# Fitting a minibinder to a PadR regulator

A tryptophan on a β-strand marks this site on a PadR family transcriptional regulator from Deinococcus. Around it lie a glycine-rich loop and a helical surface of mixed hydrophobic and charged residues. A 70-residue minibinder meets the site mostly through its second helix, while its first helix reaches the loop.

Target sequence: MNPLKSGTLDLALLAALQDQPRYGLDILRHVNERSGGLFDLREGSLYPALHRLVKAGWIESDWQPSDRGGAPRKVYQLTDDGREALHAKRQEWQTLRGALDALLIRALLRRTPTRRSA

Starting binder: LEELRRRFREGARFFARQFARTRREGREALAGSPEERARWREERKILRDSWREFQYDYRIAIEEALEAAQ

Predicted complex (target, then binder):
Amino acid sequence: MNPLKSGTLDLALLAALQDQPRYGLDILRHVNERSGGLFDLREGSLYPALHRLVKAGWIESDWQPSDRGGAPRKVYQLTDDGREALHAKRQEWQTLRGALDALLIRALLRRTPTRRSA
Amino acid sequence: LEELRRRFREGARFFARQFARTRREGREALAGSPEERARWREERKILRDSWREFQYDYRIAIEEALEAAQ
């Protein structure tokens, strides 16, 4: 079970595309590796989420021909609207995180690592 | 729905030809240098991944067409 459902998944997928276009399974690998497996993203949840983002106009997909005669591959990339959505979602996340940190206090106590960190 | 099935059959035939082509090329590549083997193995991986994604696009198109008919 993902701890924060579709809202954080959308953010993670958009973030995976912020630096470069990627193939679909490369997005899946990137998100899972960078999240330490927290999202546990699989093809069954990956492609529906990417499809939602395409329908929202935040990413686009295109079948690219192979330069060397191999199979075409589907490439995903952010649109201009997607970059704006990523920015907005990141700010929304930062606001939520700050509010929760203030309520929980523990994040403020970890500003500088100590011997008891971990 | 019949148009989507036709497009899927055409794409599936395209992928079948690509699988057959890479299998033929594999006979020579596997007998070649390590670099030739690695290139061939990578092409096969890409082909399998692309085939899976093509099948998913078709599944989504069918599901959306059925939902729109409701």

All structures and effects on binding here are a prediction model's estimates, presumably sensible but not measured.

## The helical surface and neighboring loop

What does K45E do in the binder's second helix? The design ranks better. K45 sits near the target's R29, another positive charge, whereas glutamate forms a salt bridge with R29 and rests against the target's L25. Binder E42 also pairs with R29, and binder D49 gains a hydrogen bond to target Y47. Relief of charge repulsion is a likely reason, and this becomes the working design.

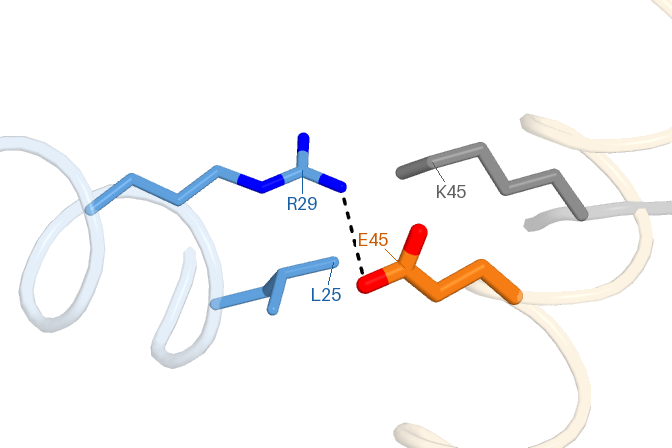
K45E is shown with the old side chain in gray, the new one in orange, and target L25 and R29 in blue. Throughout, dashed lines are the polar contacts of just the one model drawn; the discussion ignores those that don't recur across predictions.

How do D49E and S50A fare together, a turn further along? Predicted affinity is about the same, so neither is kept. The longer E49 hydrogen-bonds to the backbone of target G24 and L25 and pairs with target R73. Alanine gives up the serine's hydrogen bond to the target's P72 backbone, and binder E45 loses its salt bridge, so gains and losses may cancel.

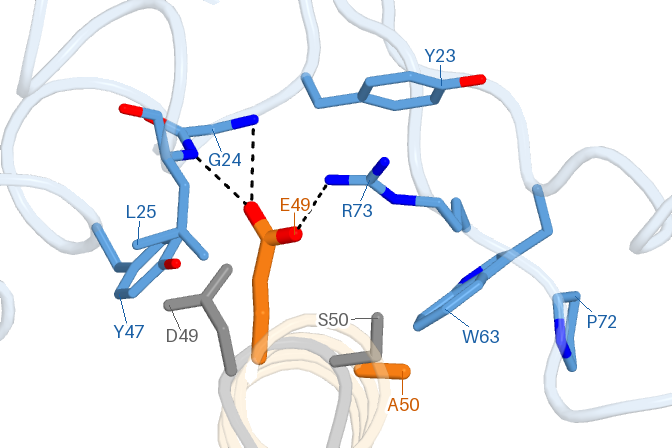
D49E and S50A are shown with target G24, L25, P72 and R73.

What happens when Q18L in the first helix accompanies L47G in the second? The pair is predicted to boost binding, and both enter the working design. Q18 only grazes the target's loop, but leucine settles against its G70 and A71. Binder position 47 hardly reaches A71 before or after. Nonpolar packing by L18 is a plausible cause, though neither substitution is tested alone.

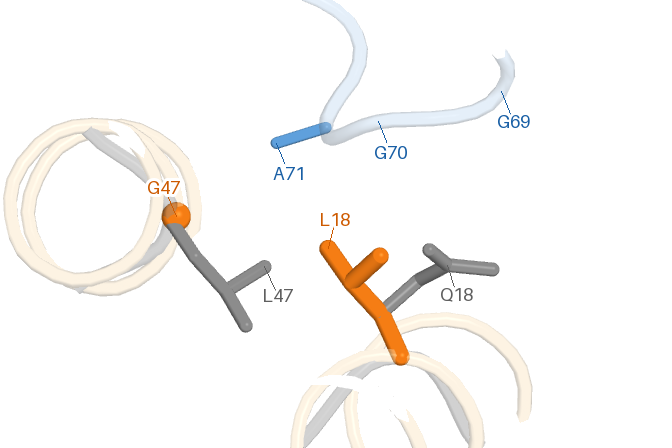
Q18L and L47G appear beside target G69, G70 and A71.

What is the effect of D49F? It brings a large predicted loss. Aspartate lies against target L25 and hydrogen-bonds to target Y47, despite the like charge of target E43 nearby. With phenylalanine the binder cannot be placed reliably, so no contacts explain the loss.

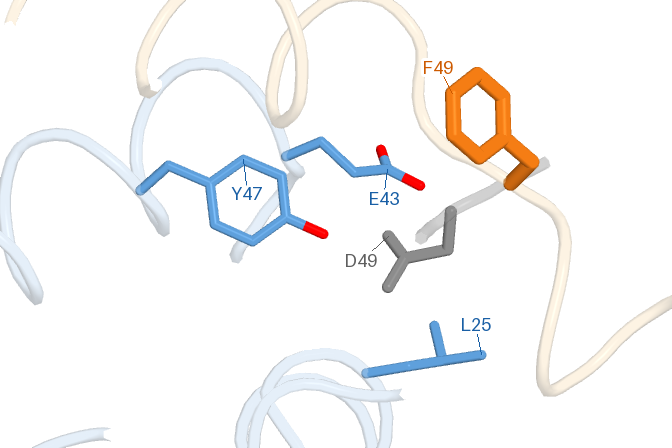
D49F is laid onto the earlier design's pose near target L25, E43 and Y47.

How does the first helix respond to R21Y? This design ranks worse. Arginine hydrogen-bonds to the backbone of target G69, while tyrosine finds no lasting partner, and binder F15 loses contact with target P72. The long, flexible arginine probably helps tether this helix to the loop.

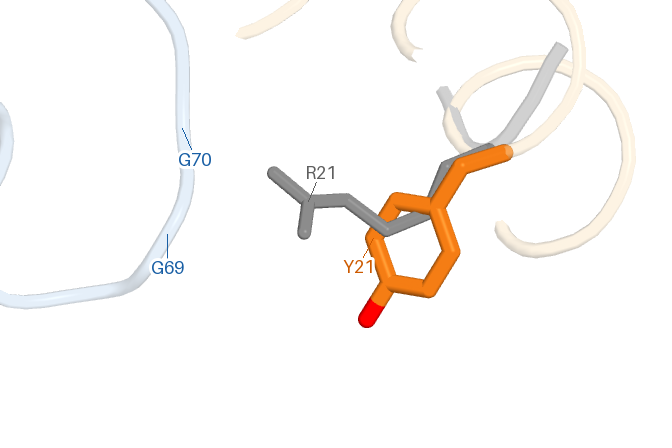
R21Y is shown beside target G69 and G70.

## Across the strands

What follows from I46E with E53N, both in the second helix? Predicted affinity is far lower. I46 lies along target R73, a contact the glutamate does not keep. N53 still touches target Y47, W63 and K74 but lacks the hydrogen bond to target Y76, presumably because it is shorter. Either substitution could be responsible.

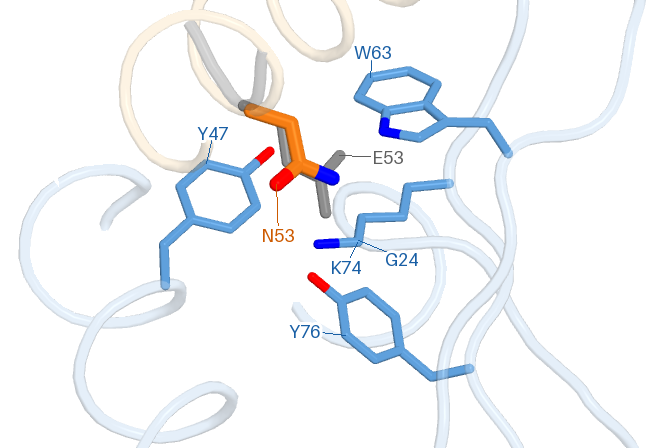
E53N is shown among target Y47, W63, K74 and Y76.

And R21H together with S50W? The design ranks far worse. Both original residues hydrogen-bond to the target's loop backbone, at G69 and P72, and the variant has no dependable modelled arrangement. Tryptophan may be too bulky for the serine's place, but its effect cannot be separated from the histidine's.

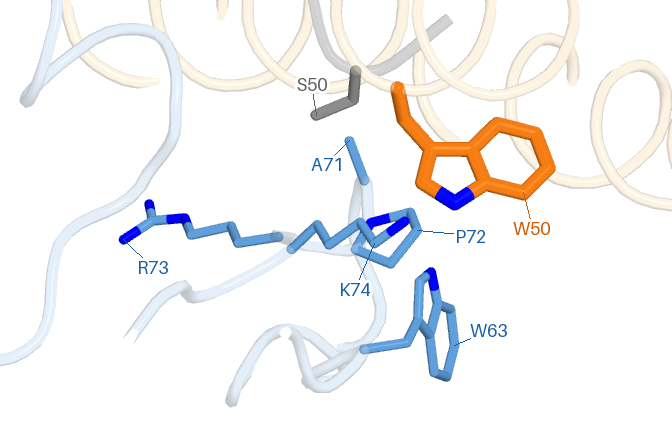
S50W appears with target W63, A71, P72, R73 and K74.

What does D57Y change, further along the second helix? It is predicted to diminish binding. Aspartate hydrogen-bonds to target W63 and forms a salt bridge with target K74. Tyrosine instead leans on the target's H51 and K74 and hydrogen-bonds to its Y76. These contacts apparently do not make up for a short acid that serves both the tryptophan and the lysine.

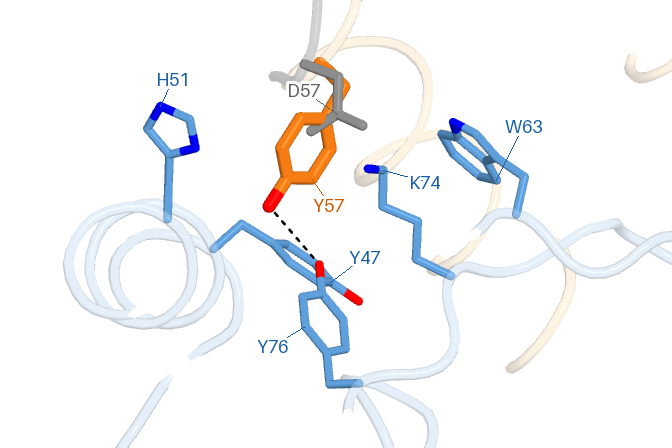
D57Y is shown with target H51, W63, K74 and Y76.

How does I46E fare when paired with E53Q? The predicted loss is large. This time E46 stays against target R73 and forms a salt bridge with it, while Q53 keeps the bond to target Y76 but loses contact with target K74. Removing a negative charge near that lysine may be costly, as may replacing the hydrophobic isoleucine.

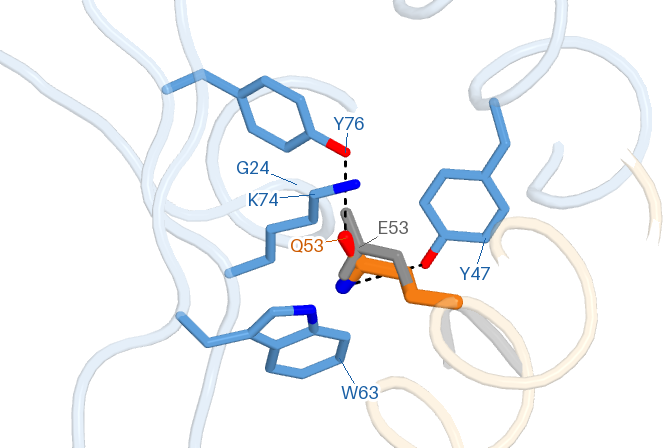
E53Q appears among target Y47, W63, K74 and Y76.

What about I46F alone? It ranks far worse. Phenylalanine rests on target R73 as isoleucine does, but binder E42, D49 and Y56 lose interactions with target R29, Y47 and H51, respectively. The larger ring may unsettle the seating of the helix.

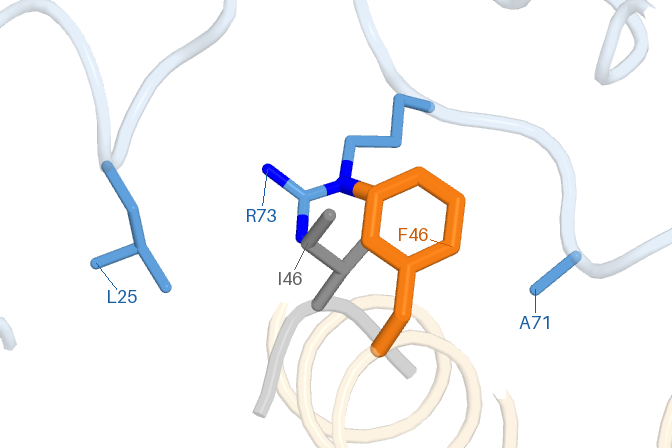
I46F is shown with target L25, A71 and R73.

Where do F54Y and D57R leave the design? Its predicted affinity is much lower. F54 and D57 both engage target W63, and the variant cannot be positioned with confidence. Arginine would put a positive charge beside target K74, a plausible penalty, though the tyrosine's hydroxyl may also matter.

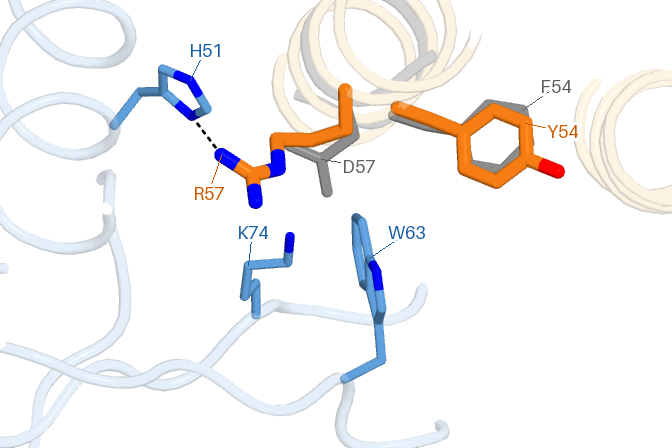
D57R and F54Y are shown near target H51, W63 and K74.

## Around the rim

What comes of E45P and E64Q, at opposite ends of the second helix's contact face? They give a large predicted loss. E45 pairs with target R29, while E64 only brushes target H51 and K55. No reliable complex emerges for comparison, but proline, which lacks a backbone NH and tends to disrupt helices, is the likelier cause.

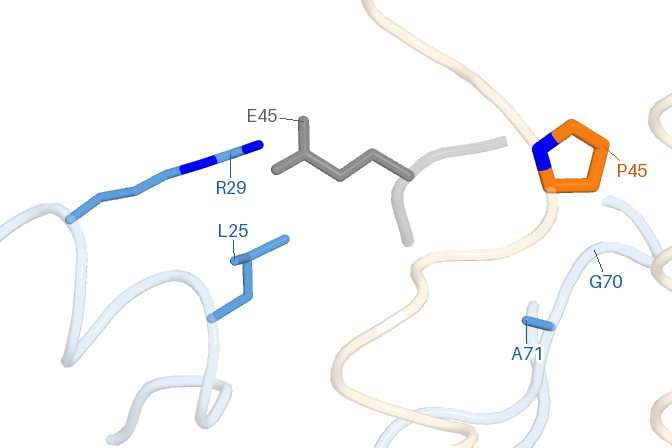
E45P is laid onto the earlier design's pose near target L25 and R29.

How do F14L in the first helix and D57E in the second turn out? The design ranks worse. Leucine still meets target P72, and glutamate retains the bonds to target W63 and K74 while adding packing against W63. The contacts do not explain the drop, although a smaller hydrophobe or a longer acid might fit less well.

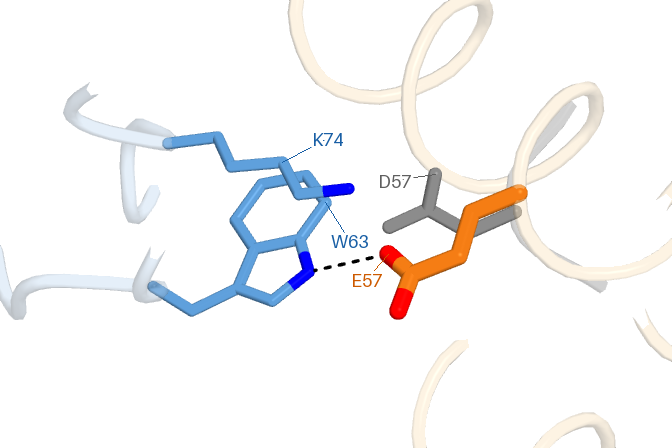
D57E appears with target W63 and K74.

What does E45H do? The ranking is essentially unchanged, and the working design keeps E45. Histidine gives up the salt bridge and only skims target L25, R29 and E43. This suggests that K45E helps more by removing a positive charge than by adding a negative one.

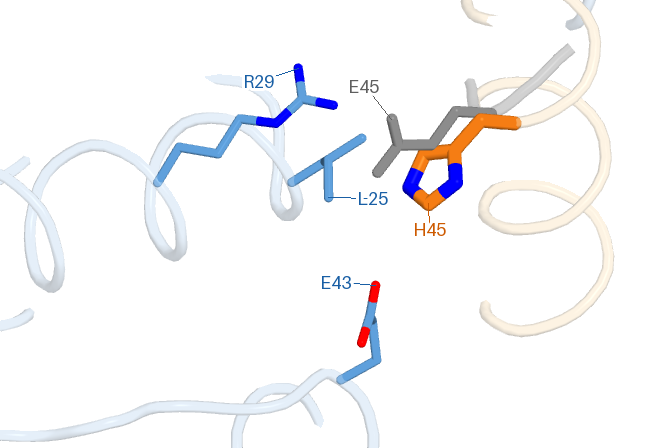
E45H is shown near target L25, R29 and E43.

## The center of the interface

What happens with S50Y and R52W, midway along the second helix? They are predicted to diminish binding sharply. Y50 touches target W63, A71 and P72 but lacks the serine's bond to the loop backbone. W52 trades a salt bridge with target E43 for packing against target E43, G44 and Y47. Binder F15 and F54 also lose their hold on the target, hinting that the added bulk displaces existing contacts.

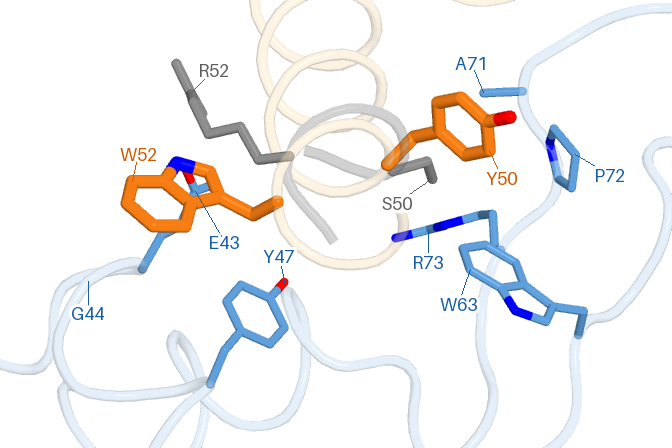
S50Y and R52W are shown with target E43, Y47, W63 and P72.

How does D49W with E64Y compare? It ranks about level, and neither is kept. Where aspartate mainly meets target L25 and Y47, tryptophan spreads over the target's G24, L25, L28, E43, L46 and Y47. Binder position 64 stays at the fringe. The broader contact brings no net predicted gain in this pair.

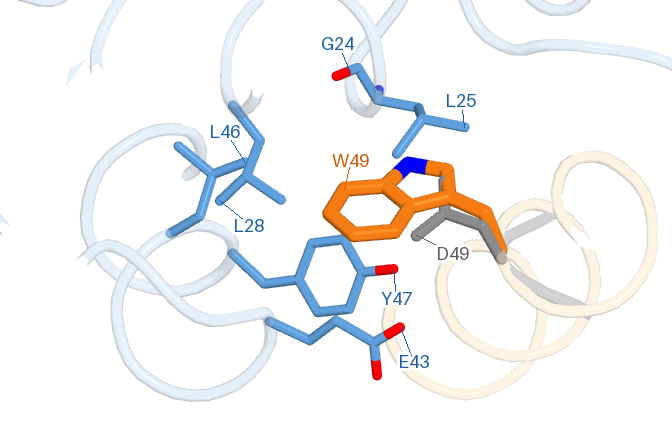
D49W appears among target G24, L25, L28, E43, L46 and Y47.

What if G47L accompanies D49F? Predicted affinity is higher, and both join the working design. F49 covers the target's G24, L25, E43, L46 and Y47 and removes an acid from beside E43. Binder L47 rests on target A71, which glycine scarcely reaches, and binder R52 gains contact with target Y47. Since D49F ranks far worse with G47 present, its effect depends on this neighbor. Leucine favors a helix much more than glycine does and may hold the ring in position.

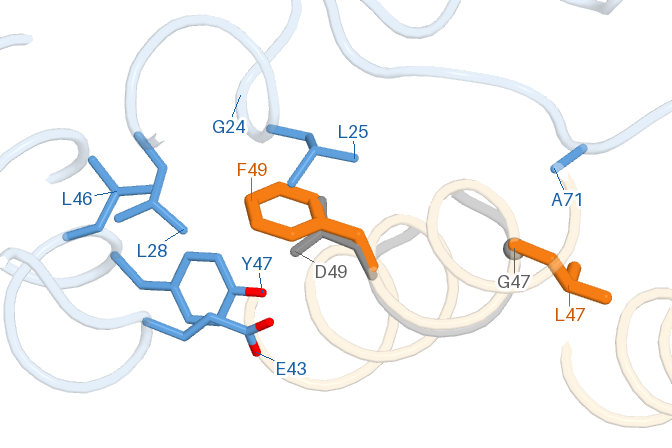
D49F and G47L are shown with target G24, L25, E43, L46, Y47 and A71.

What is the result of S50T with E53Q? The design ranks far worse. Threonine keeps the bond to the target's P72 backbone, and glutamine keeps its contacts with target Y47, W63, K74 and Y76, but binder D57 loses its hydrogen bond to W63. So small a change in contacts explains little. The missing charge near K74 or the extra methyl group could each contribute.

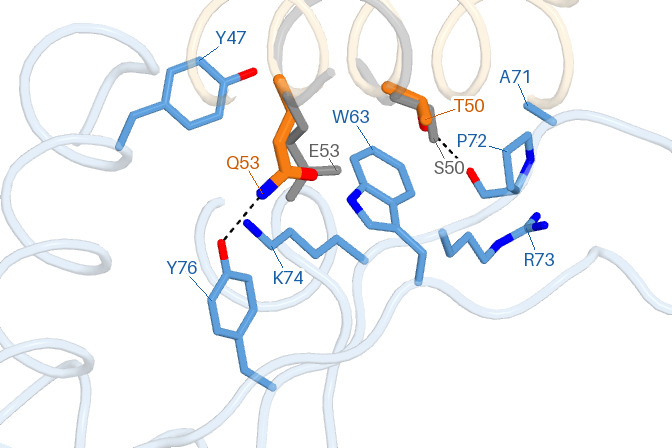
E53Q and S50T appear with target Y47, W63, P72, K74 and Y76.

And F54M? Predicted affinity holds about steady, and the working design retains F54. Methionine lies against target W63 as phenylalanine does, suggesting that a nonpolar side chain can serve here without being aromatic.

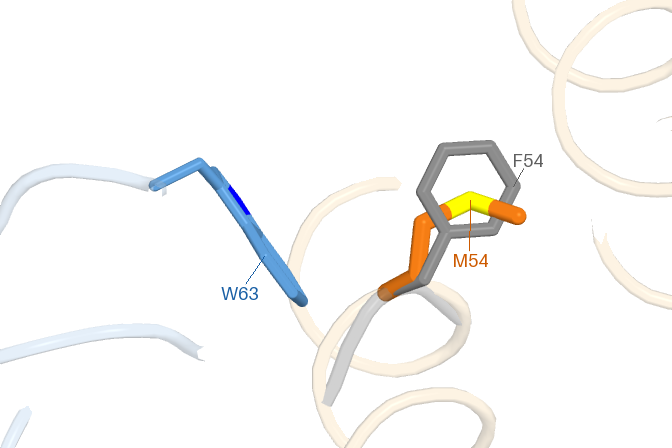
F54M is shown beside target W63.

## The whole interface

The best design overall carries Q18L, K45E and D49F, with binder position 47 back at leucine. It ranks far better than the start, and its interface is predicted with confidence.

Final binder: LEELRRRFREGARFFARLFARTRREGREALAGSPEERARWREEREILRFSWREFQYDYRIAIEEALEAAQ

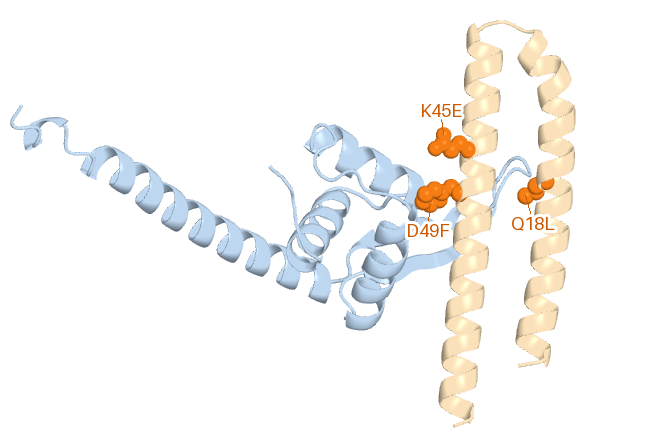
The final complex shows the target in pale blue and the binder in pale orange, with side chains that differ from the start as orange spheres.

At the target's strands, the predictions favor keeping binder I46 against target R73, a small S50 that bonds to the target's P72 backbone, and the acids E53 and D57 around target W63, K74 and Y76. Phenylalanine or methionine at binder position 54 covers the tryptophan. The evidence for S50 and E53 comes only from paired substitutions.

On the target's helical surface, they favor binder F49 supported by L47, and glutamate or histidine over lysine at position 45. Along the target's loop, they favor nonpolar packing from binder F14 and L18, with a hydrogen bond from R21.

In the binder, the predictions argue against proline at 45, phenylalanine or glutamate at 46, glycine at 47 alongside F49, large rings at 50, neutral amides at 53, and replacing the short acid at 57.